# Designing a nanobody against a DUF5640 domain protein

The site on this DUF5640 domain-containing protein from Paenibacillaceae poses a problem of mixed chemistry. Hydrophobic and aromatic side chains on its strands lie beside polar amides and exposed backbone, so a binder must cover greasy surface while satisfying nearby hydrogen-bonding groups. All structures and binding effects here come from computation, not measurement.

Target sequence: MSKLRALFMFIGILFAISGCTQKNEDLIIGNWVGDQASQKFGVIEELSQYNYLEITNTEVIIKNFVYLMQDNKMVMEFSDGEKQMKYELINKNHITINNKRYTIDLKKNEMTIKNENVELHYKKEGK

Starting nanobody: EVQLVESGGGVVQPGGSLRLSCVASRILIEYVWMAWYRQTPGNQRDWLATINPLGEANYADSVKGRFTVSRDNAKNTVYLQMNSLRPEDTALYYCRDMNLQYWGQGTLVTVSS

The predicted pose of the binder on its target:
Amino acid sequence: MSKLRALFMFIGILFAISGCTQKNEDLIIGNWVGDQASQKFGVIEELSQYNYLEITNTEVIIKNFVYLMQDNKMVMEFSDGEKQMKYELINKNHITINNKRYTIDLKKNEMTIKNENVELHYKKEGK
Amino acid sequence: EVQLVESGGGVVQPGGSLRLSCVASRILIEYVWMAWYRQTPGNQRDWLATINPLGEANYADSVKGRFTVSRDNAKNTVYLQMNSLRPEDTALYYCRDMNLQYWGQGTLVTVSS
């Protein structure tokens, strides 16, 4: 009786933890356009110097762009320089990127990555 | 093509003032961190000031309180107001886009009596 109840509680806890982790790994994948006002230069957090993220299941590719006016439309002009970083979602609220720890607030189309020095805001491209 | 064109340099006496302009073509400066740098012969370019898309500015200690960076998004222009100029402010002044890292050609400021 008690062992069977403990097994059900343990299974329920595993589902909750696994479900949250899998949802966050699905949500983070994609292309993220940074709020350029949230960029920060001259700090140790290299991530903050870039305003565009391509996130796959294994890595973050960081890029920079500016907006240009072309034929009465705003278009993105990307720099030639891009950089790859490893990342790990630790849990619902924590991520490491390039061996630096951040708090993450990840929603369907919005993401905030922050620590004591930076607070970076992103929106998912194409949504 | 993206171009940054500085202007407003000239010869001024110590204690005088100048206002530099940086006009950007095609790049929308209202979404970009912009910066001012200066360079003396034989030296690297020194950072002076930044202004972000929200209009928030930061300054190097050597110019804080004397220089002010600002922007006019309708004219796609960044300004550097330089007050209380000193002979050591003599340099070639550049503006820079912090994301694609384009540079202007510079405008010369000479502070001498």

Numbering is sequential along each chain and follows no antibody scheme. At the start, the binder's CDR1 lies along target V66 to M69, CDR2 meets target Q36 and A37, and CDR3 reaches from target Q39 and F41 to S79. Replacements are always in the binder, and each trial is compared with the current lead, initially the starting nanobody.

## 1. Positions 27, 32 and 53

My read on I27→M, V32→Y and P53→R is a large predicted loss in affinity. In the lead, CDR1's I27 rests against target V66 and L68, its V32 against V66, and CDR2's P53 against Q36 and A37. The variant has no reliable bound pose. Crowding by the longer side chains is plausible, but no single replacement can be blamed.

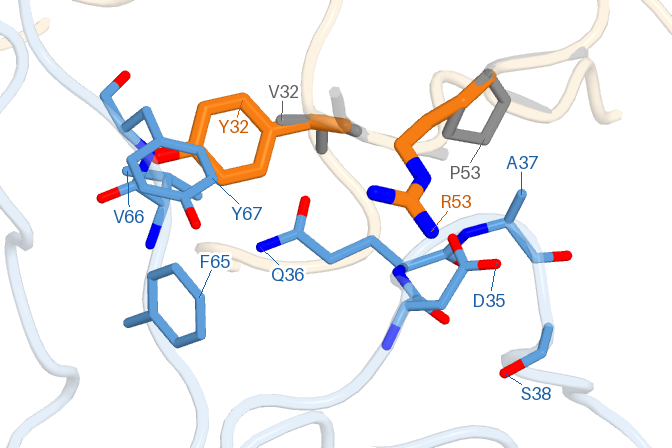
V32→Y and P53→R overlaid on the earlier pose near target Q36, A37 and V66, with old side chains gray, new ones orange and target residues blue. These views use one predicted model apiece and draw its polar contacts as dashes; the text goes by what most predictions agree on, which may be fewer bonds.

## 2. Positions 27, 28 and 99

It seems that I27→F, L28→I and N99→E together are unfavorable to predicted binding. F27 keeps isoleucine's partners, and I28 adds target L68, which binder R26 lets go. In CDR3, E99 retains the hydrogen bond to target Q39 but trades N64 for N51 and V66. A carboxylate cannot donate hydrogen bonds as an amide does, which may contribute.

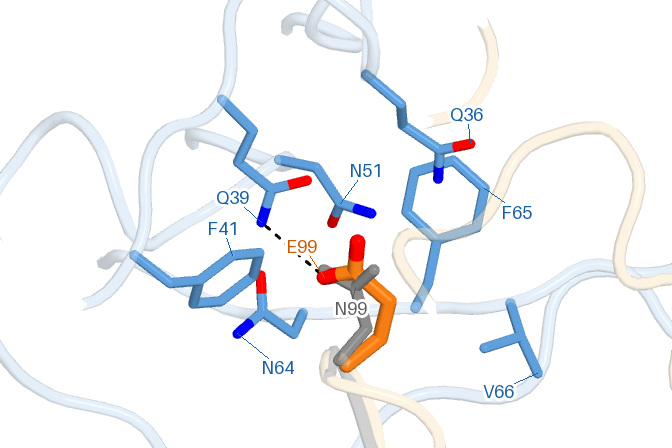
N99→E among target Q39, N51, N64 and V66.

## 3. Positions 54 and 99

Relative to the current lead, L54→F with N99→S is predicted to bind far worse. CDR2's L54 touches target A37, and N99 hydrogen-bonds to target Q39 and N64. No dependable pose remains. The bulkier ring, the shorter polar side chain or both could be responsible.

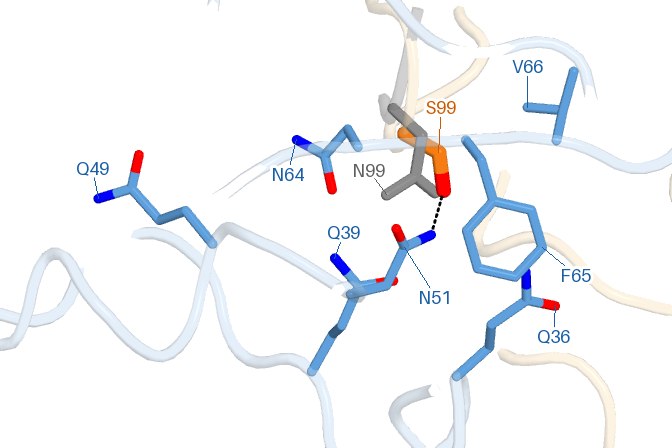
N99→S beside target Q39 and N64.

## 4. Positions 31 and 54

With Y31→R and L54→F, modelled engagement of the target is sharply reduced. CDR1's Y31 lies against target Y67 and M74, a largely nonpolar patch that may suit a charged group poorly. The variant cannot be placed with confidence. This is the second such result involving F54, which is suspicious but does not isolate it.

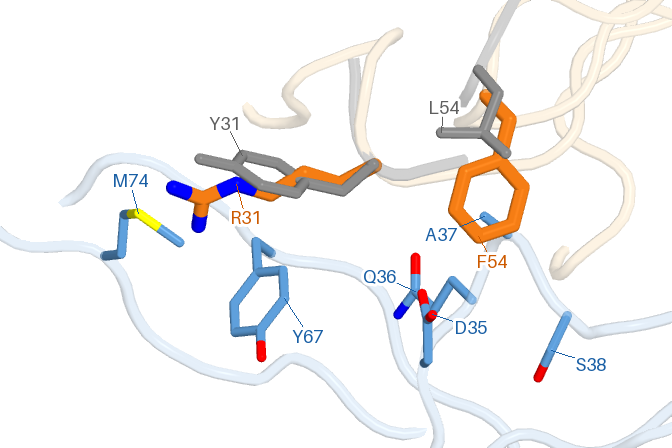
Y31→R and L54→F overlaid on the earlier pose near target A37, Y67 and M74.

## 5. Position 28

The binder takes L28→E, and what follows is a severe impairment of predicted binding. Leucine sits against target Y67, M69 and M74 while its backbone hydrogen-bonds to that of Y67. Glutamate alone is enough to leave the pose unresolved, probably because a carboxylate would shed water here without gaining a compensating partner.

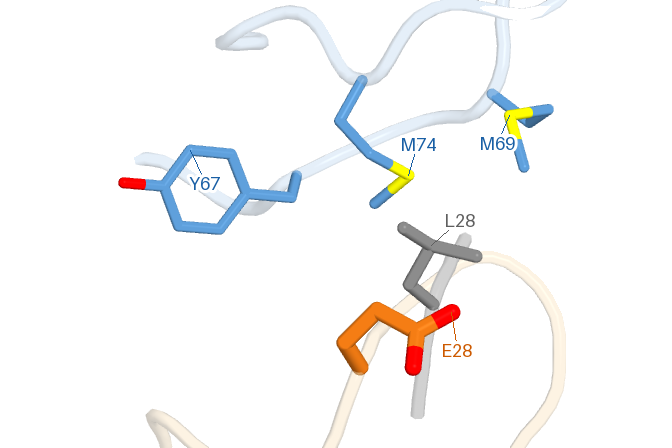
L28→E beside target Y67, M69 and M74.

## 6. Position 100

My read on L100→T is a predicted loss in affinity. This CDR3 leucine spans target F65, V66, E77, F78 and S79, whereas threonine reaches only V66 and S79. The shorter, more polar side chain apparently leaves the aromatic part of this patch uncovered.

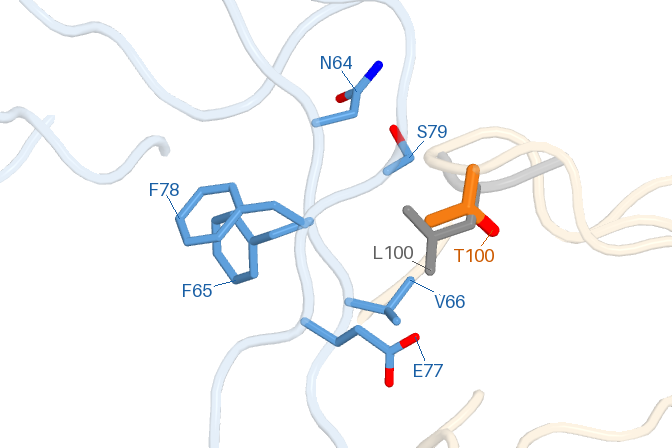
L100→T among target F65, V66, E77, F78 and S79.

## 7. Positions 28, 54 and 100

It seems that L28→I, L54→N and L100→M together favor predicted binding. I28 preserves leucine's backbone bond and contacts and adds target L68, which binder R26 again releases. N54 only grazes target A37. M100 covers the same patch as leucine, consistent with a need for nonpolar reach. Credit cannot be divided, and all three replacements enter the current lead.

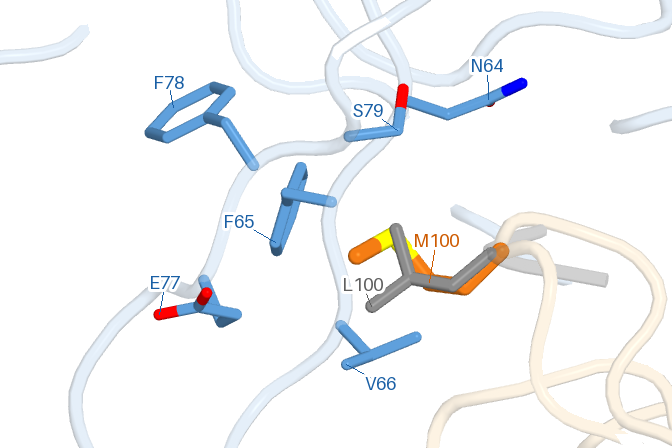
L100→M among target F65, V66, E77, F78 and S79.

## 8. Position 32

Relative to the current lead, V32→P is expected to bind far worse. Valine touches target V66, and with proline no credible pose emerges. Proline removes a backbone NH and restricts the chain, so it may distort CDR1 just ahead of W33, which engages target Q36, Q39 and F41.

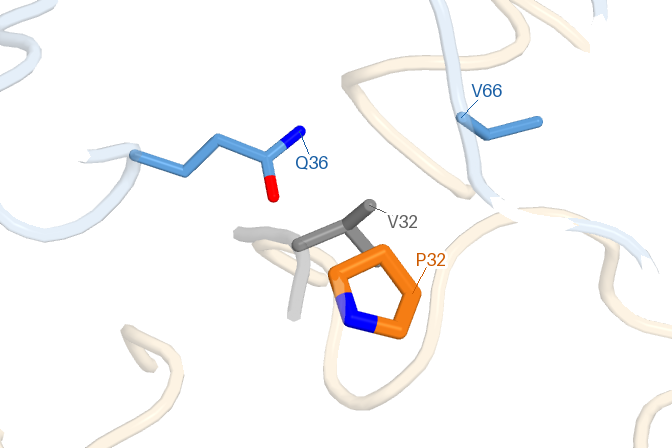
V32→P overlaid on the earlier pose near target Q36 and V66.

## 9. Positions 28 and 53

With I28→Y and P53→L, modelled engagement drops steeply. Y28 keeps all of isoleucine's partners, but L53 moves from target Q36 and A37 to D35. Binder W33 gains contact with Q36, while framework residue V2 loses target L68 and N99 loses its hydrogen bond to target Q39. These distant changes suggest a shifted binder, which either replacement could cause.

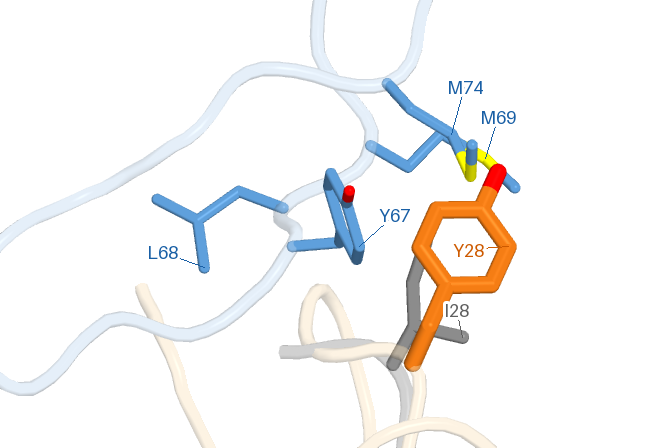
I28→Y against target Y67, L68, M69 and M74.

## 10. Position 98

The binder takes M98→I, and predicted binding is greatly impaired. Both side chains meet target F41 from CDR3, so the contacts do not explain the result. Perhaps flexible, unbranched methionine fits the ring or supports the loop better than β-branched isoleucine.

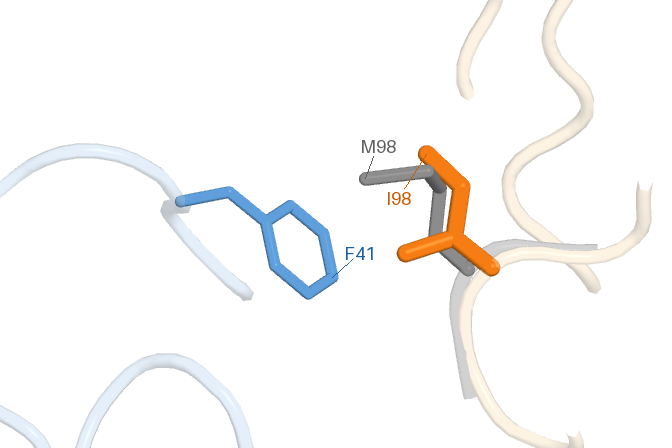
M98→I beside target F41.

## 11. Positions 31 and 97

My read on Y31→L with D97→E is a predicted gain in affinity. L31 keeps target Y67 but gives up M74. In CDR3, D97 scarcely reaches target V66, while E97 settles against it, plausibly through its extra methylene. Elsewhere, binder I27 loses V66, and I28 loses both its contact and its backbone bond with Y67, so the contacts explain the gain only in part. Both replacements are carried forward.

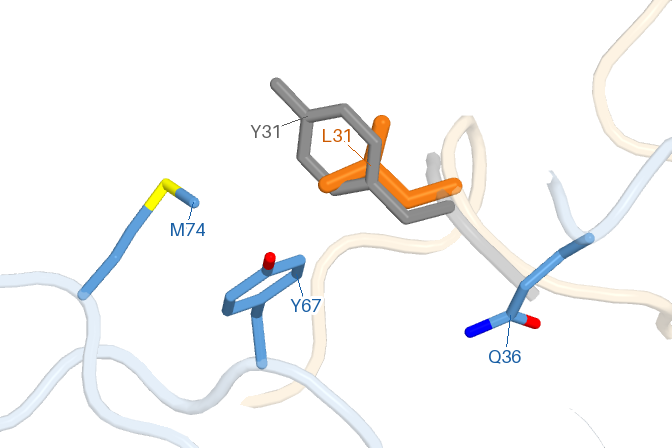
Y31→L near target Y67 and M74.

## 12. Position 97

It seems that E97→R is highly unfavorable to predicted binding. Glutamate's contact with target V66 gives way to no trustworthy pose at all. Arginine reverses the charge and adds length, and either could upset a position that accommodates both acidic residues.

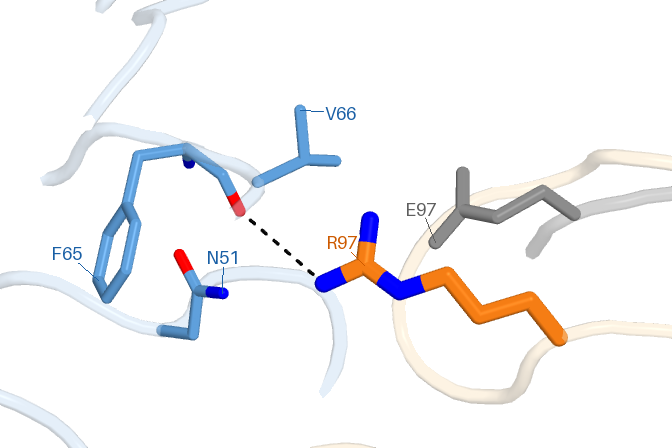
E97→R near target N51, F65 and V66.

## 13. Positions 26, 31 and 33

Relative to the current lead, R26→F, L31→P and W33→Y are predicted to bind far worse. In the lead, R26 pairs backbone to backbone with target M69, and L31 touches target Y67. W33 hydrogen-bonds to the target backbone at Q36 and lies against Q39 and F41. The variant finds no convincing pose. Losing the indole or constraining CDR1 with proline could each matter, and the replacements cannot be separated.

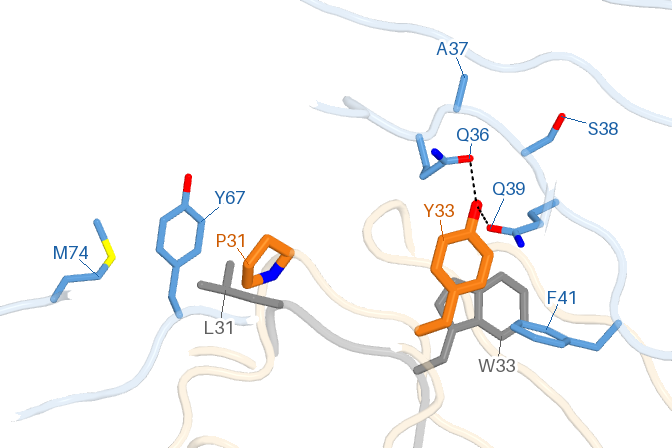
W33→Y and L31→P near target Q36, Q39, F41 and Y67.

## 14. Positions 32, 99 and 102

With V32→L, N99→W and Y102→N, modelled engagement is reduced. L32 still meets target V66, while CDR3's N102 loses tyrosine's faint contact with V66 and E77. W99 spreads across target Q36, Q39, F41 and Q49 to N51, hydrogen-bonding to Q36 instead of Q39 and holding N64 through its backbone. Binder I27 and I28 also recover V66 and Y67. The contacts do not account for the loss, and more of them evidently need not mean a better design.

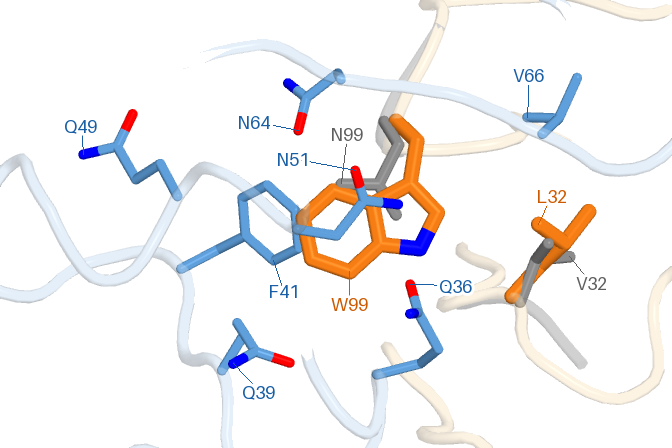
N99→W and V32→L among target Q36, Q39, F41, N64 and V66.

## 15. Position 32

The binder takes V32→S, and what follows is enhanced predicted binding. Serine only brushes target V66, yet binder I28 regains its backbone bond and contact with target Y67 and lies against L68. A small, unconstraining residue may let CDR1 seat more closely on the strand, which also fits the poorer results of variants carrying tyrosine, leucine or proline here. S32 joins the current lead.

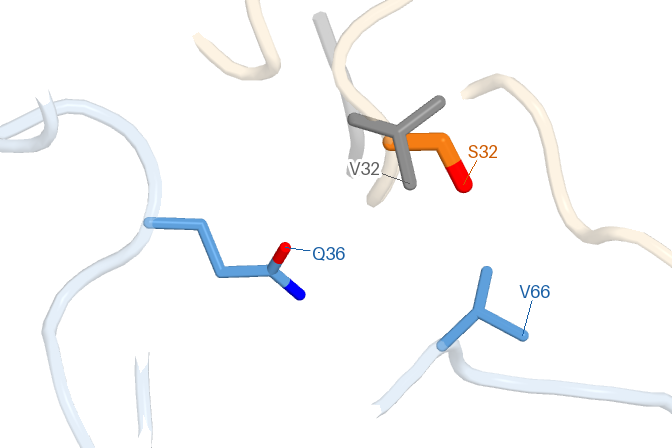
V32→S near target Q36 and V66.

## 16. Positions 27, 31 and 102

My read on I27→T, L31→V and Y102→D is a large predicted loss in affinity. In the current lead, I27 covers target L68, L31 touches Y67 and bonds through its backbone to Q36, and Y102 hydrogen-bonds to target E77. The variant has no reliable pose. Less nonpolar cover and an acid placed near E77 are both possible causes.

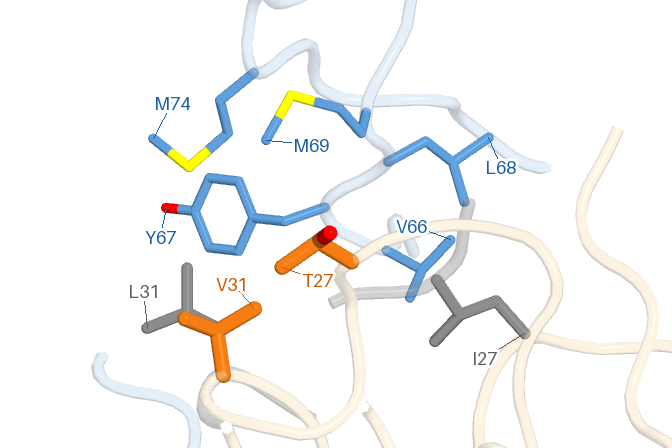
L31→V and I27→T overlaid on the earlier pose near target V66, Y67 and L68.

## 17. Positions 31 and 53

It seems that L31→I with P53→S is strongly unfavorable to predicted binding. I31 touches target Q36, F65 and Y67 but lacks the backbone bond to Q36. S53 exchanges proline's Q36 contact for a hydrogen bond to the backbone of target A37. Binder I27 gains V66, but V2 and R26 leave target L68, and R26 loses a hydrogen bond to the M69 backbone. Branching at 31 or a looser CDR2 may pull the binder off that end of the strand.

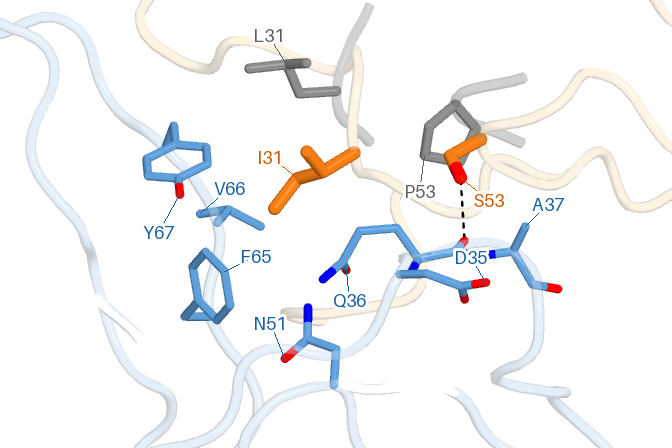
L31→I and P53→S near target Q36, A37, F65 and Y67.

## 18. Positions 28 and 99

Relative to the current lead, I28→K with N99→S is predicted to bind worse. K28 keeps target M69 and M74 but loses L68 and Y67, including the backbone bond. S99 holds target Q39 and bonds through its backbone to N64, but drops asparagine's bond to Q36. Binder L31 and M100 pick up M74 and N64 respectively, while V2 and I27 leave L68 and R26 loses a bond to M69. The weakened strand contact recalls the trouble with a charge at 28, though serine may share the blame.

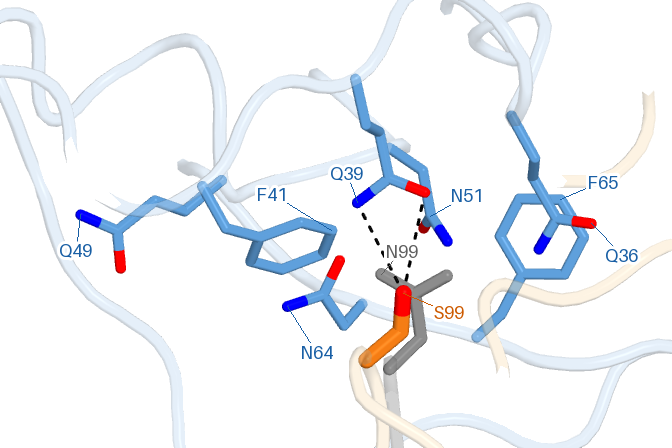
N99→S among target Q36, Q39 and N64.

## The resulting design

The best design is that of trial 15, carrying L28→I, Y31→L, V32→S, L54→N, D97→E and L100→M. It is predicted to bind far better than the start, with a confidently modelled interface.

Final sequence: EVQLVESGGGVVQPGGSLRLSCVASRIIIELSWMAWYRQTPGNQRDWLATINPNGEANYADSVKGRFTVSRDNAKNTVYLQMNSLRPEDTALYYCREMNMQYWGQGTLVTVSS

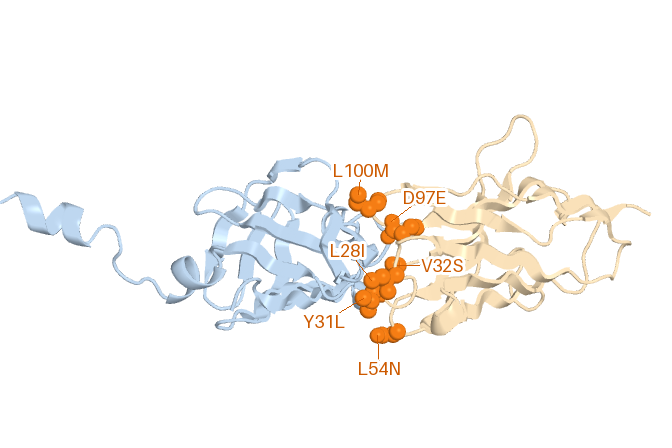
The whole complex, with the target pale blue, the binder pale orange and side chains that differ from the start as orange spheres.

## What this target wants

The predictions favor a CDR1 laid along the target strand, with backbone bonds from binder 26 to M69 and from 28 to Y67. Position 28 suits an aliphatic side chain such as isoleucine or leucine, with binder V2 and I27 covering target L68 and binder L31 meeting Y67. Position 32 does best with small serine.

In CDR3, they favor methionine at 98 against target F41, and methionine or leucine at 100 across F65, V66 and E77 to S79. The best design also has E97 against target V66 and Y102 bonded to E77. Around the target's Q36 and Q39, binder W33 and N99 supply hydrogen bonds, with P53 and N54 alongside near Q36 and A37. Every variant altering 33, 53 or 99 fares worse, though always with other replacements present.

The clearest things to avoid, each tried alone, are glutamate at 28, proline at 32, arginine at 97, isoleucine at 98 and threonine at 100. Lysine at 28 and phenylalanine at 54 are suspect on weaker evidence. Overall, the predictions favor well-seated loops and fitting side-chain shapes over added bulk.